# Side-chain swaps in a minibinder against a grass AMP-dependent synthetase/ligase

The target is an AMP-dependent synthetase/ligase domain-containing protein from Poaceae, possibly just one domain of it.

Target sequence: MTSVGFNFPSSDGVARLNSFLRRQRAVVAVLAAGDRTAERPTKLVLSDASKSVSLIVAAICYAWMLPSKGDGQAAVLVVNMRRSRMAWCRQAAWLLYHVGVDASALLFTDEVDMDGLIMDQRVSLLVVGQDVLKSKAEVIMCTY

Starting binder sequence: SSEREALKVFFLFLLRMASEKSGSEDAKEAEKERLRKAVKKVVEVVDDEEEKKDYREALDEALEEVDQ

Modelled complex:
Amino acid sequence: MTSVGFNFPSSDGVARLNSFLRRQRAVVAVLAAGDRTAERPTKLVLSDASKSVSLIVAAICYAWMLPSKGDGQAAVLVVNMRRSRMAWCRQAAWLLYHVGVDASALLFTDEVDMDGLIMDQRVSLLVVGQDVLKSKAEVIMCTY
Amino acid sequence: SSEREALKVFFLFLLRMASEKSGSEDAKEAEKERLRKAVKKVVEVVDDEEEKKDYREALDEALEEVDQ
Repeated sequence: MTSVGFNFPSSDGVARLNSFLRRQRAVVAVLAAGDRTAERPTKLVLSDASKSVSLIVAAICYAWMLPSKGDGQAAVLVVNMRRSRMAWCRQAAWLLYHVGVDASALLFTDEVDMDGLIMDQRVSLLVVGQDVLKSKAEVIMCTY
Repeated sequence: SSEREALKVFFLFLLRMASEKSGSEDAKEAEKERLRKAVKKVVEVVDDEEEKKDYREALDEALEEVDQ
């Protein structure tokens, strides 16, 4: 998969999502270096191992929404596969490409030391699977 | 299905963020057209007719709801 930021002019909505995604590497670096005394750990939102398009986009929505809602919990999205495998998930890759998501800004499981961050209590994990999709879809719709 | 609902939420989220910050009808219409083109391209590579239906219906429902 070629790494392109935008092939089409982006809307304000996708541009805002891409700004969030592009900041994620810095957020992870700060967590890895940093302060164990934070009042609330960052939510690490991980897509389901099944790699279905719906669960990936649900995870994106959830991670993006958390900092803007409630008490502003910080969030990082990790796609539950190696970066190289994304090309084999053609529907997800194609959808994200054509809506204008900057795939180079996504984080994948081979790029984040999730076990270390969890063990050091720097993050709390949320896996977005079918059970979360069913219960959280109603919440997302209600808040937007 | 839960798959269609997740796609709808994703599209609706993008549409609402496009209109909310700029406040421009031009920005909202540009995002609608971008999503229409995206779904057209995605369904071209989808083999399963039920999956094509999920993409189309999710977008149609999101387009309807963003104006409510």

All structures and outcomes here were computed rather than measured, so real binding may differ.

## 1. Binder positions 2, 21 and 45

Computed for serine 2 to valine, lysine 21 to glutamate and valine 45 to isoleucine together: tighter binding than the starting design. Val2 traded a hydrogen bond to the target's Gln130 for packing against Leu133 and Lys134. Where lysine had lacked a steady partner, Glu21 formed a salt bridge with the target's Arg16, despite the like-charged Asp12 nearby. Ile45 kept the target's Trp94 and also reached Arg90. No single swap could claim the gain, and all three entered the new incumbent.

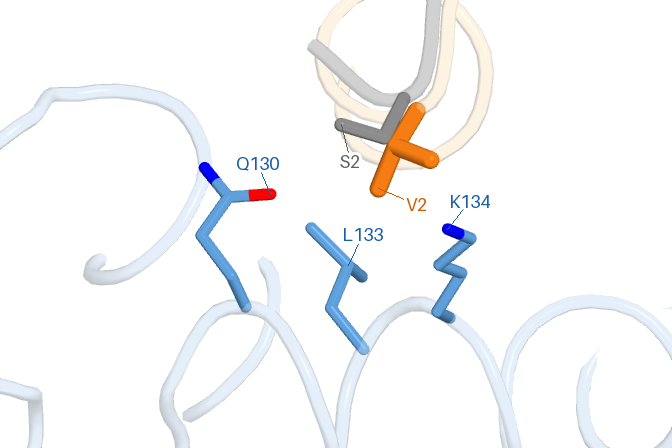
Serine 2 to valine near Gln130, Leu133 and Lys134, with the old side chain gray, the new one orange and target residues blue. These views use one predicted model apiece and draw its polar contacts as dashes; the discussion ignores those that don't recur across predictions.

## 2. Binder position 16

What arginine 16 to lysine did, in the prediction, was leave binding about as it was. Lysine still lay against the target's Tyr144 but lost arginine's hydrogen bond to that residue's backbone, which apparently mattered little. The incumbent stayed.

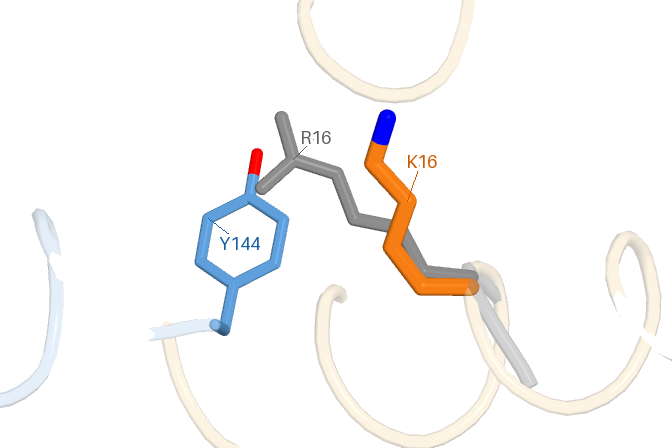
Arginine 16 to lysine beside the target's Tyr144.

## 3. Binder position 41

The lysine 41 to leucine variant was predicted to bind much worse. Lys41, in the second helix, had rested against the target's Trp94 and His98, with its backbone hydrogen-bonded to Trp94. Leucine retained only His98. Since leucine offers the same backbone, the lost bond suggested that the helix had shifted.

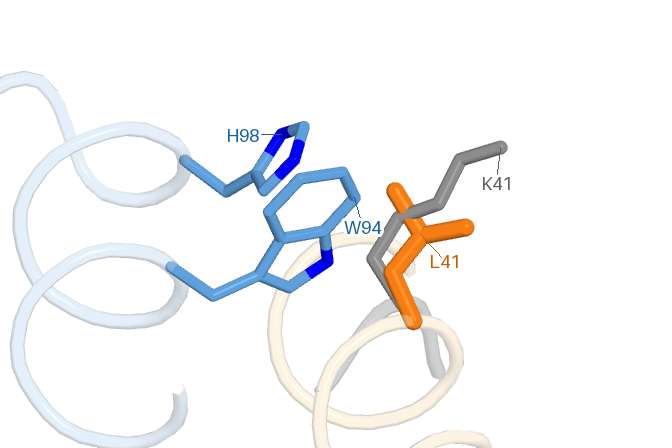
Lysine 41 to leucine with the target's Trp94 and His98.

## 4. Binder positions 13, 31 and 55

With phenylalanine 13 to methionine, glutamate 31 to proline and tyrosine 55 to proline, predicted affinity sank far below the incumbent's. The variant could not be placed reliably on the target. Phe13 had covered the target's Cys61, Trp64, Met65 and Tyr144, while Glu31 and Tyr55 had hydrogen-bonded to Ser11 and Gln91, respectively. Proline disrupts helical backbones, making those two swaps plausible but unproven culprits.

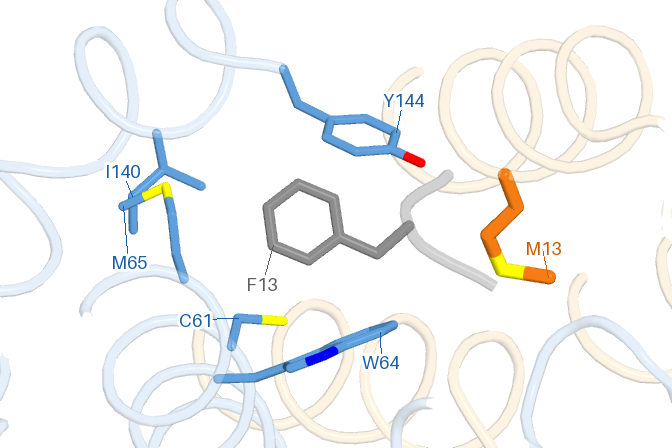
Phenylalanine 13 to methionine, overlaid on the earlier pose, near the target's Cys61, Trp64, Met65 and Tyr144.

## 5. Binder position 34

As far as modelled binding went, arginine 34 to tyrosine was strongly detrimental. Tyrosine preserved arginine's packing on the target's Ser11 and Val99, added Ser10 and hydrogen-bonded to the Val99 backbone. These contacts did not explain the drop, though a rigid, neutral ring may be a poor substitute for a flexible, charged chain here.

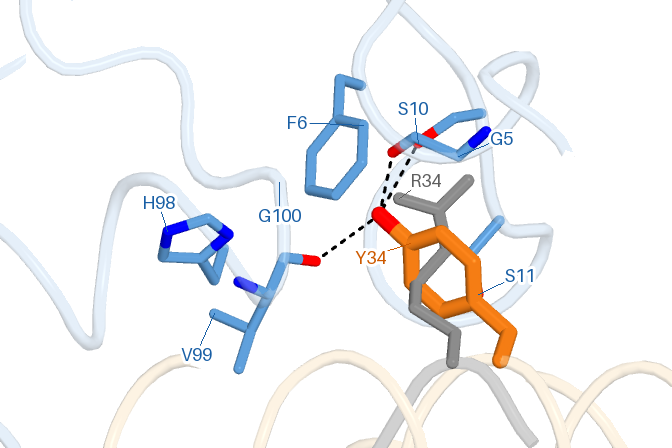
Arginine 34 to tyrosine among the target's Ser10, Ser11 and Val99.

## 6. Binder position 34

Binding-wise, the arginine 34 to leucine variant was predicted to be impaired. Where arginine had settled against the target's Ser11 and Val99, leucine only grazed Ser10, His98 and Val99. It probably lacked the reach and polar tip that suited this spot.

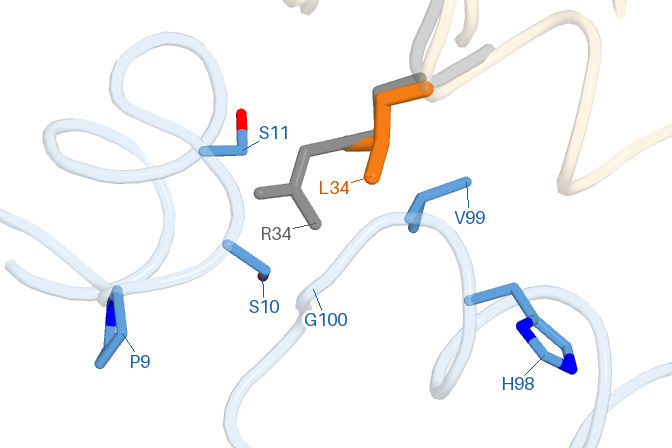
Arginine 34 to leucine near the target's Ser10, Ser11, His98 and Val99.

## 7. Binder positions 3, 9 and 21

Computed for glutamate 3 to threonine, valine 9 to phenylalanine and glutamate 21 to arginine: essentially unaltered binding. Thr3 kept the target's Ser54 but lost a hydrogen bond to Gln130. Phe9 held the target's Met141 while releasing Cys61 and Ile140. Arg21 gave up the salt bridge to the target's Arg16 but removed the like-charge pairing with Asp12. Gains and losses may have cancelled, and none of the swaps was retained.

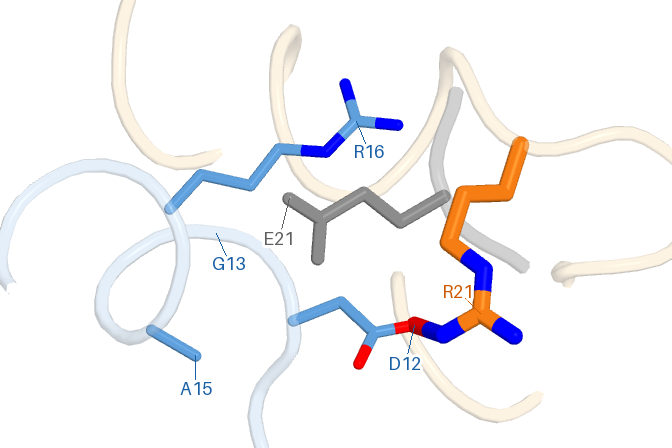
Glutamate 21 to arginine beside the target's Asp12 and Arg16.

## 8. Binder position 34

What arginine 34 to glutamine did was reduce predicted binding. The packing against the target's Ser11 and Val99 disappeared, and no lasting contact replaced it. Polarity alone seemed insufficient without arginine's length or charge.

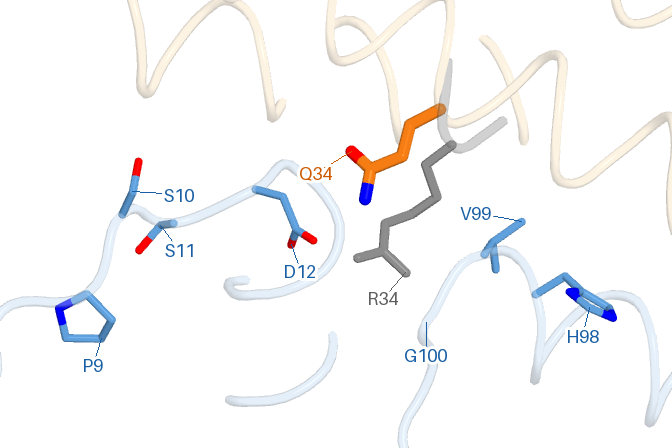
Arginine 34 to glutamine near the target's Ser11 and Val99.

## 9. Binder position 38

The alanine 38 to phenylalanine variant bound far worse in the model, which found no dependable arrangement for the complex. Ala38 had tucked its methyl group against the target's His98. The second helix probably ran too close to the target there to admit a ring.

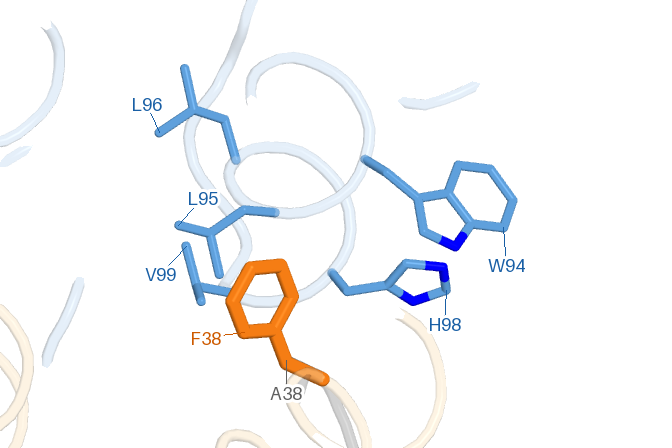
Alanine 38 to phenylalanine, overlaid on the earlier pose, near the target's Trp94, His98 and Val99.

## 10. Binder position 20

The glutamate 20 to lysine variant's predicted affinity stayed roughly level with the incumbent's. Reversing the charge broke a salt bridge with the target's Arg16 and left lysine just brushing Tyr144. Exposed salt bridges often contribute little because water competes for both charges, which may explain the tolerance. The swap was not kept.

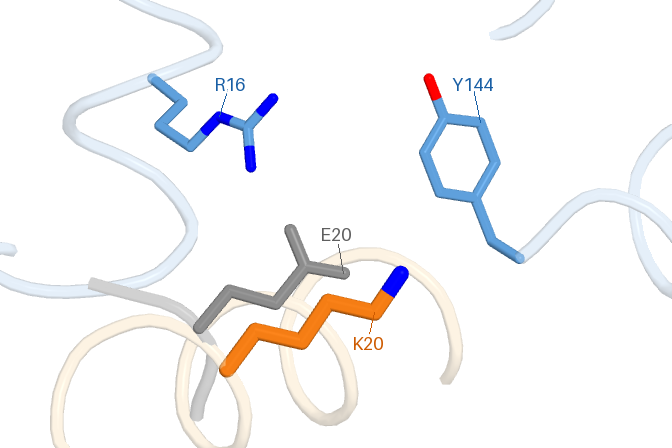
Glutamate 20 to lysine with the target's Arg16 and Tyr144.

## 11. Binder position 34

For predicted binding, arginine 34 to tryptophan was highly detrimental. The ring kept the target's Ser11 and Val99 and added Val14. Elsewhere, however, the binder's Glu3 lost its hydrogen bond to Gln130, its Leu14 left Val99, and its Glu31 approached the like-charged Asp12. Accommodating the bulk may have unsettled the wider interface.

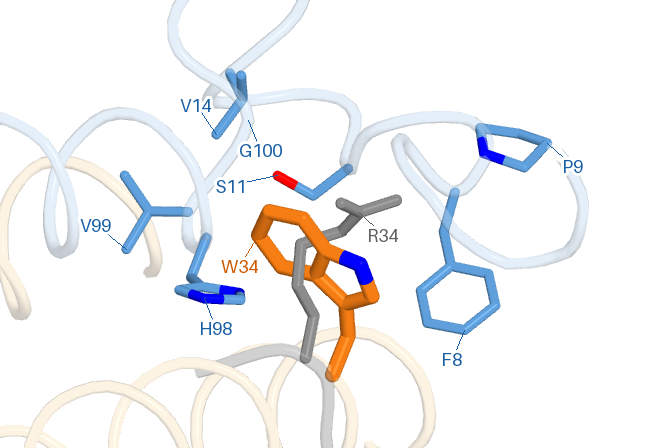
Arginine 34 to tryptophan among the target's Ser11, Val14 and Val99.

## 12. Binder position 55

Binding-wise, the tyrosine 55 to threonine variant was severely impaired in the prediction. This third-helix position still hydrogen-bonded to the target's Gln91, but the binder's Lys41 lost its backbone bond to Trp94. Tyrosine therefore seemed to supply more than a hydroxyl, perhaps bracing the helices with its ring.

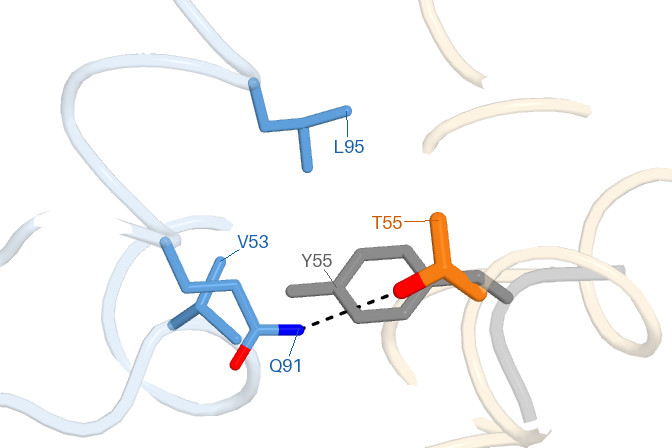
Tyrosine 55 to threonine near the target's Gln91 and Leu95.

## 13. Binder position 21

Computed for glutamate 21 to glutamine: about the same binding. The neutral amide replaced the salt bridge with hydrogen bonds to the target's Ser11 and Arg16 and ended the like-charge pairing with Asp12. A negative charge thus appeared optional here, though the incumbent kept Glu21.

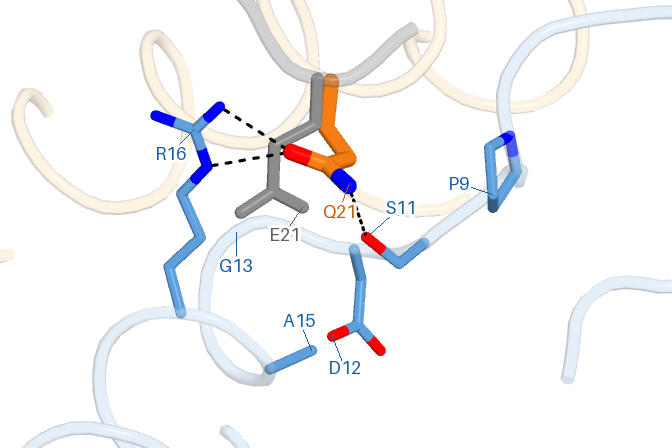
Glutamate 21 to glutamine beside the target's Ser11, Asp12 and Arg16.

## 14. Binder position 45

What isoleucine 45 to phenylalanine did was sharply reduce modelled binding. Both side chains lay against the target's Arg90 and Trp94, but with phenylalanine the binder's Lys41 lost its backbone hydrogen bond to Trp94. The larger ring may have nudged the second helix out of place.

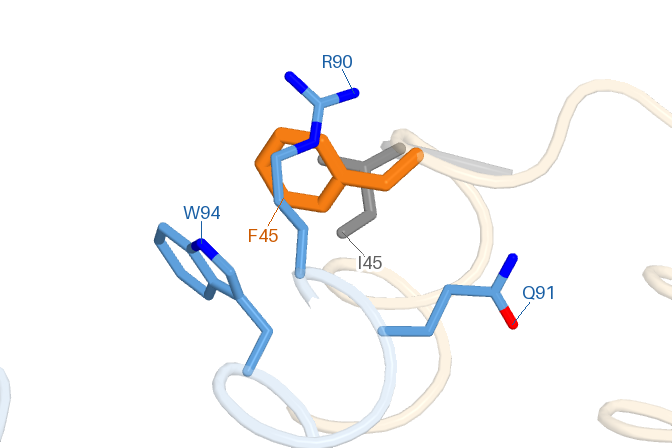
Isoleucine 45 to phenylalanine with the target's Arg90 and Trp94.

## 15. Binder position 13

The phenylalanine 13 to leucine variant was predicted to bind better and became the incumbent. Leucine, in the first helix, kept the target's Cys61, Trp64 and Tyr144 but let go of Met65, and the binder's Met17 lost touch with the target's Arg16. Contacts alone did not account for the gain. A compact, helix-favoring side chain may simply have fitted this hydrophobic patch more comfortably.

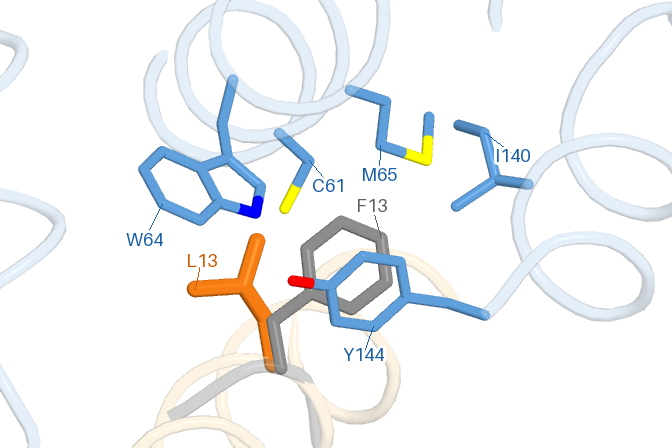
Phenylalanine 13 to leucine among the target's Cys61, Trp64, Met65 and Tyr144.

## 16. Binder position 17

The methionine 17 to leucine variant's predicted affinity rose above the incumbent's, and it took over with Leu13 still in place. Methionine had touched the target's Leu17 and Trp64, whereas leucine met Gly13, Arg16 and Trp64. The binder's Val9 gained the target's Cys61, while the binder's Phe10 left Leu96 and its Arg16 left Tyr144. Being less flexible than methionine, leucine may have paid a smaller price for settling into place.

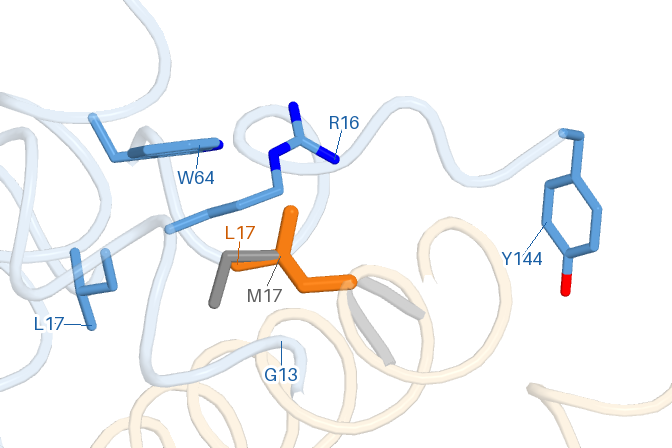
Methionine 17 to leucine among the target's Gly13, Arg16, Leu17 and Trp64.

## 17. Binder positions 7, 18 and 34

As far as computed binding went, leucine 7 to valine, alanine 18 to threonine and arginine 34 to histidine were together very detrimental, leaving no trustworthy model of the complex. Leu7 and Ala18 had only skimmed the target, while Arg34 had packed against the target's Val99 and hydrogen-bonded to its backbone. Earlier variants made losing arginine a likely cause, but valine and threonine could also have weakened the first helix.

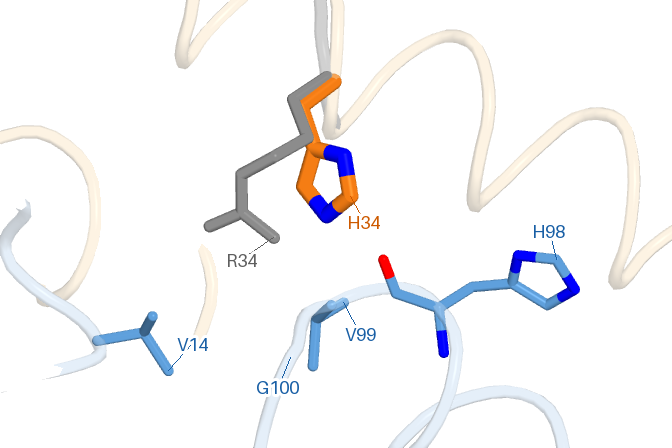
Arginine 34 to histidine, overlaid on the earlier pose, near the target's Val14, His98 and Val99.

## 18. Binder position 9

Binding-wise, the valine 9 to methionine variant was predicted to be practically unchanged. Methionine extended beyond the target's Cys61 to Ala58, Tyr62 and Ile140. The cost of ordering its flexible chain may have offset the extra packing, and Val9 stayed.

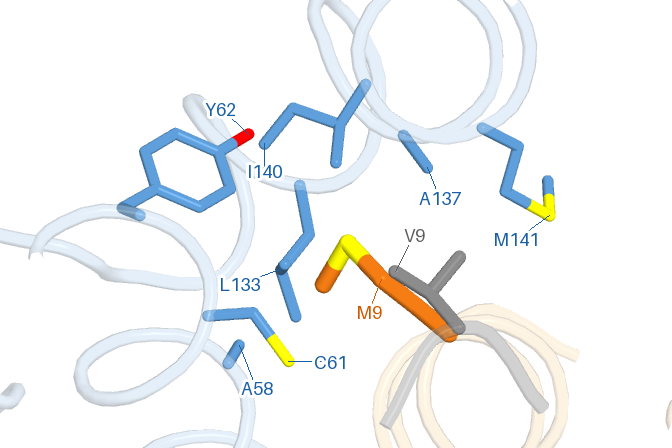
Valine 9 to methionine among the target's Ala58, Cys61, Tyr62 and Ile140.

## 19. Binder position 16

Computed for arginine 16 to serine: little change in binding. The binder's Arg16 no longer had a persistent partner on the target, and serine found none either, so there was presumably little to lose. The incumbent stood.

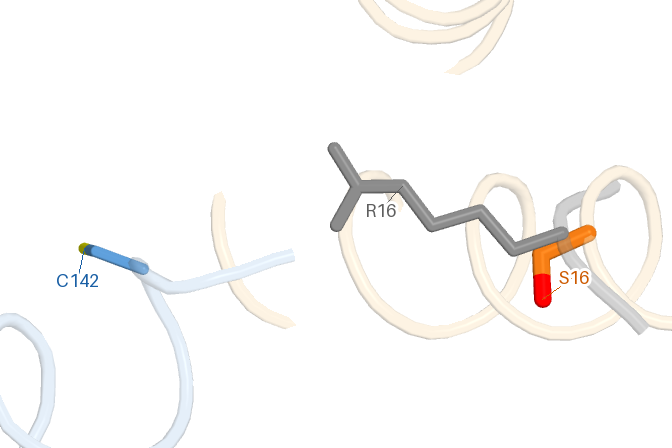
Arginine 16 to serine near the target's Cys142.

## The final design

The best design was variant 16, which carried serine 2 to valine, phenylalanine 13 to leucine, methionine 17 to leucine, lysine 21 to glutamate and valine 45 to isoleucine. It was predicted to bind far better than the starting design, with a confidently modelled interface.

Final binder sequence: SVEREALKVFFLLLLRLASEESGSEDAKEAEKERLRKAVKKVVEIVDDEEEKKDYREALDEALEEVDQ

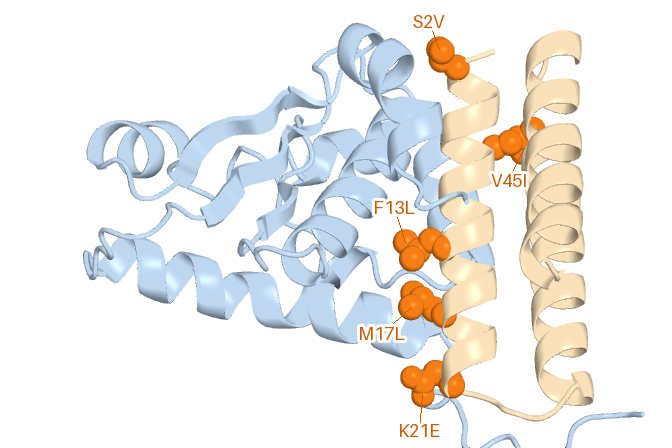
The final complex, with the target pale blue, the binder pale orange and side chains that differ from the start as orange spheres.

## What this target wants from a binder

The predictions favored a hydrophobic face on the binder's first helix, with leucines at 13 and 17 against the target's Trp64. The binder's Phe10, Phe11 and Leu14, never swapped, covered the patch around the target's Leu95 and Val99. Val2 and Glu21 arrived together with Ile45, so their individual worth remained uncertain.

The second and third helices were more demanding. The model favored long, charged Arg34 at the target's Val99, small Ala38 at His98, Lys41 and aliphatic Ile45 at Trp94, and aromatic Tyr55 at Gln91. Every variant that lost the hydrogen bond from the binder's Lys41 backbone to the target's Trp94 fared much worse.

Binder positions 9, 16, 20 and 21 tolerated change. The predictions argued against replacing Arg34, Lys41 or Tyr55, against aromatic bulk at 34, 38 or 45 and, less directly, against prolines within helices. Overall they favored side chains sized to their sites over those that merely touched more of the target.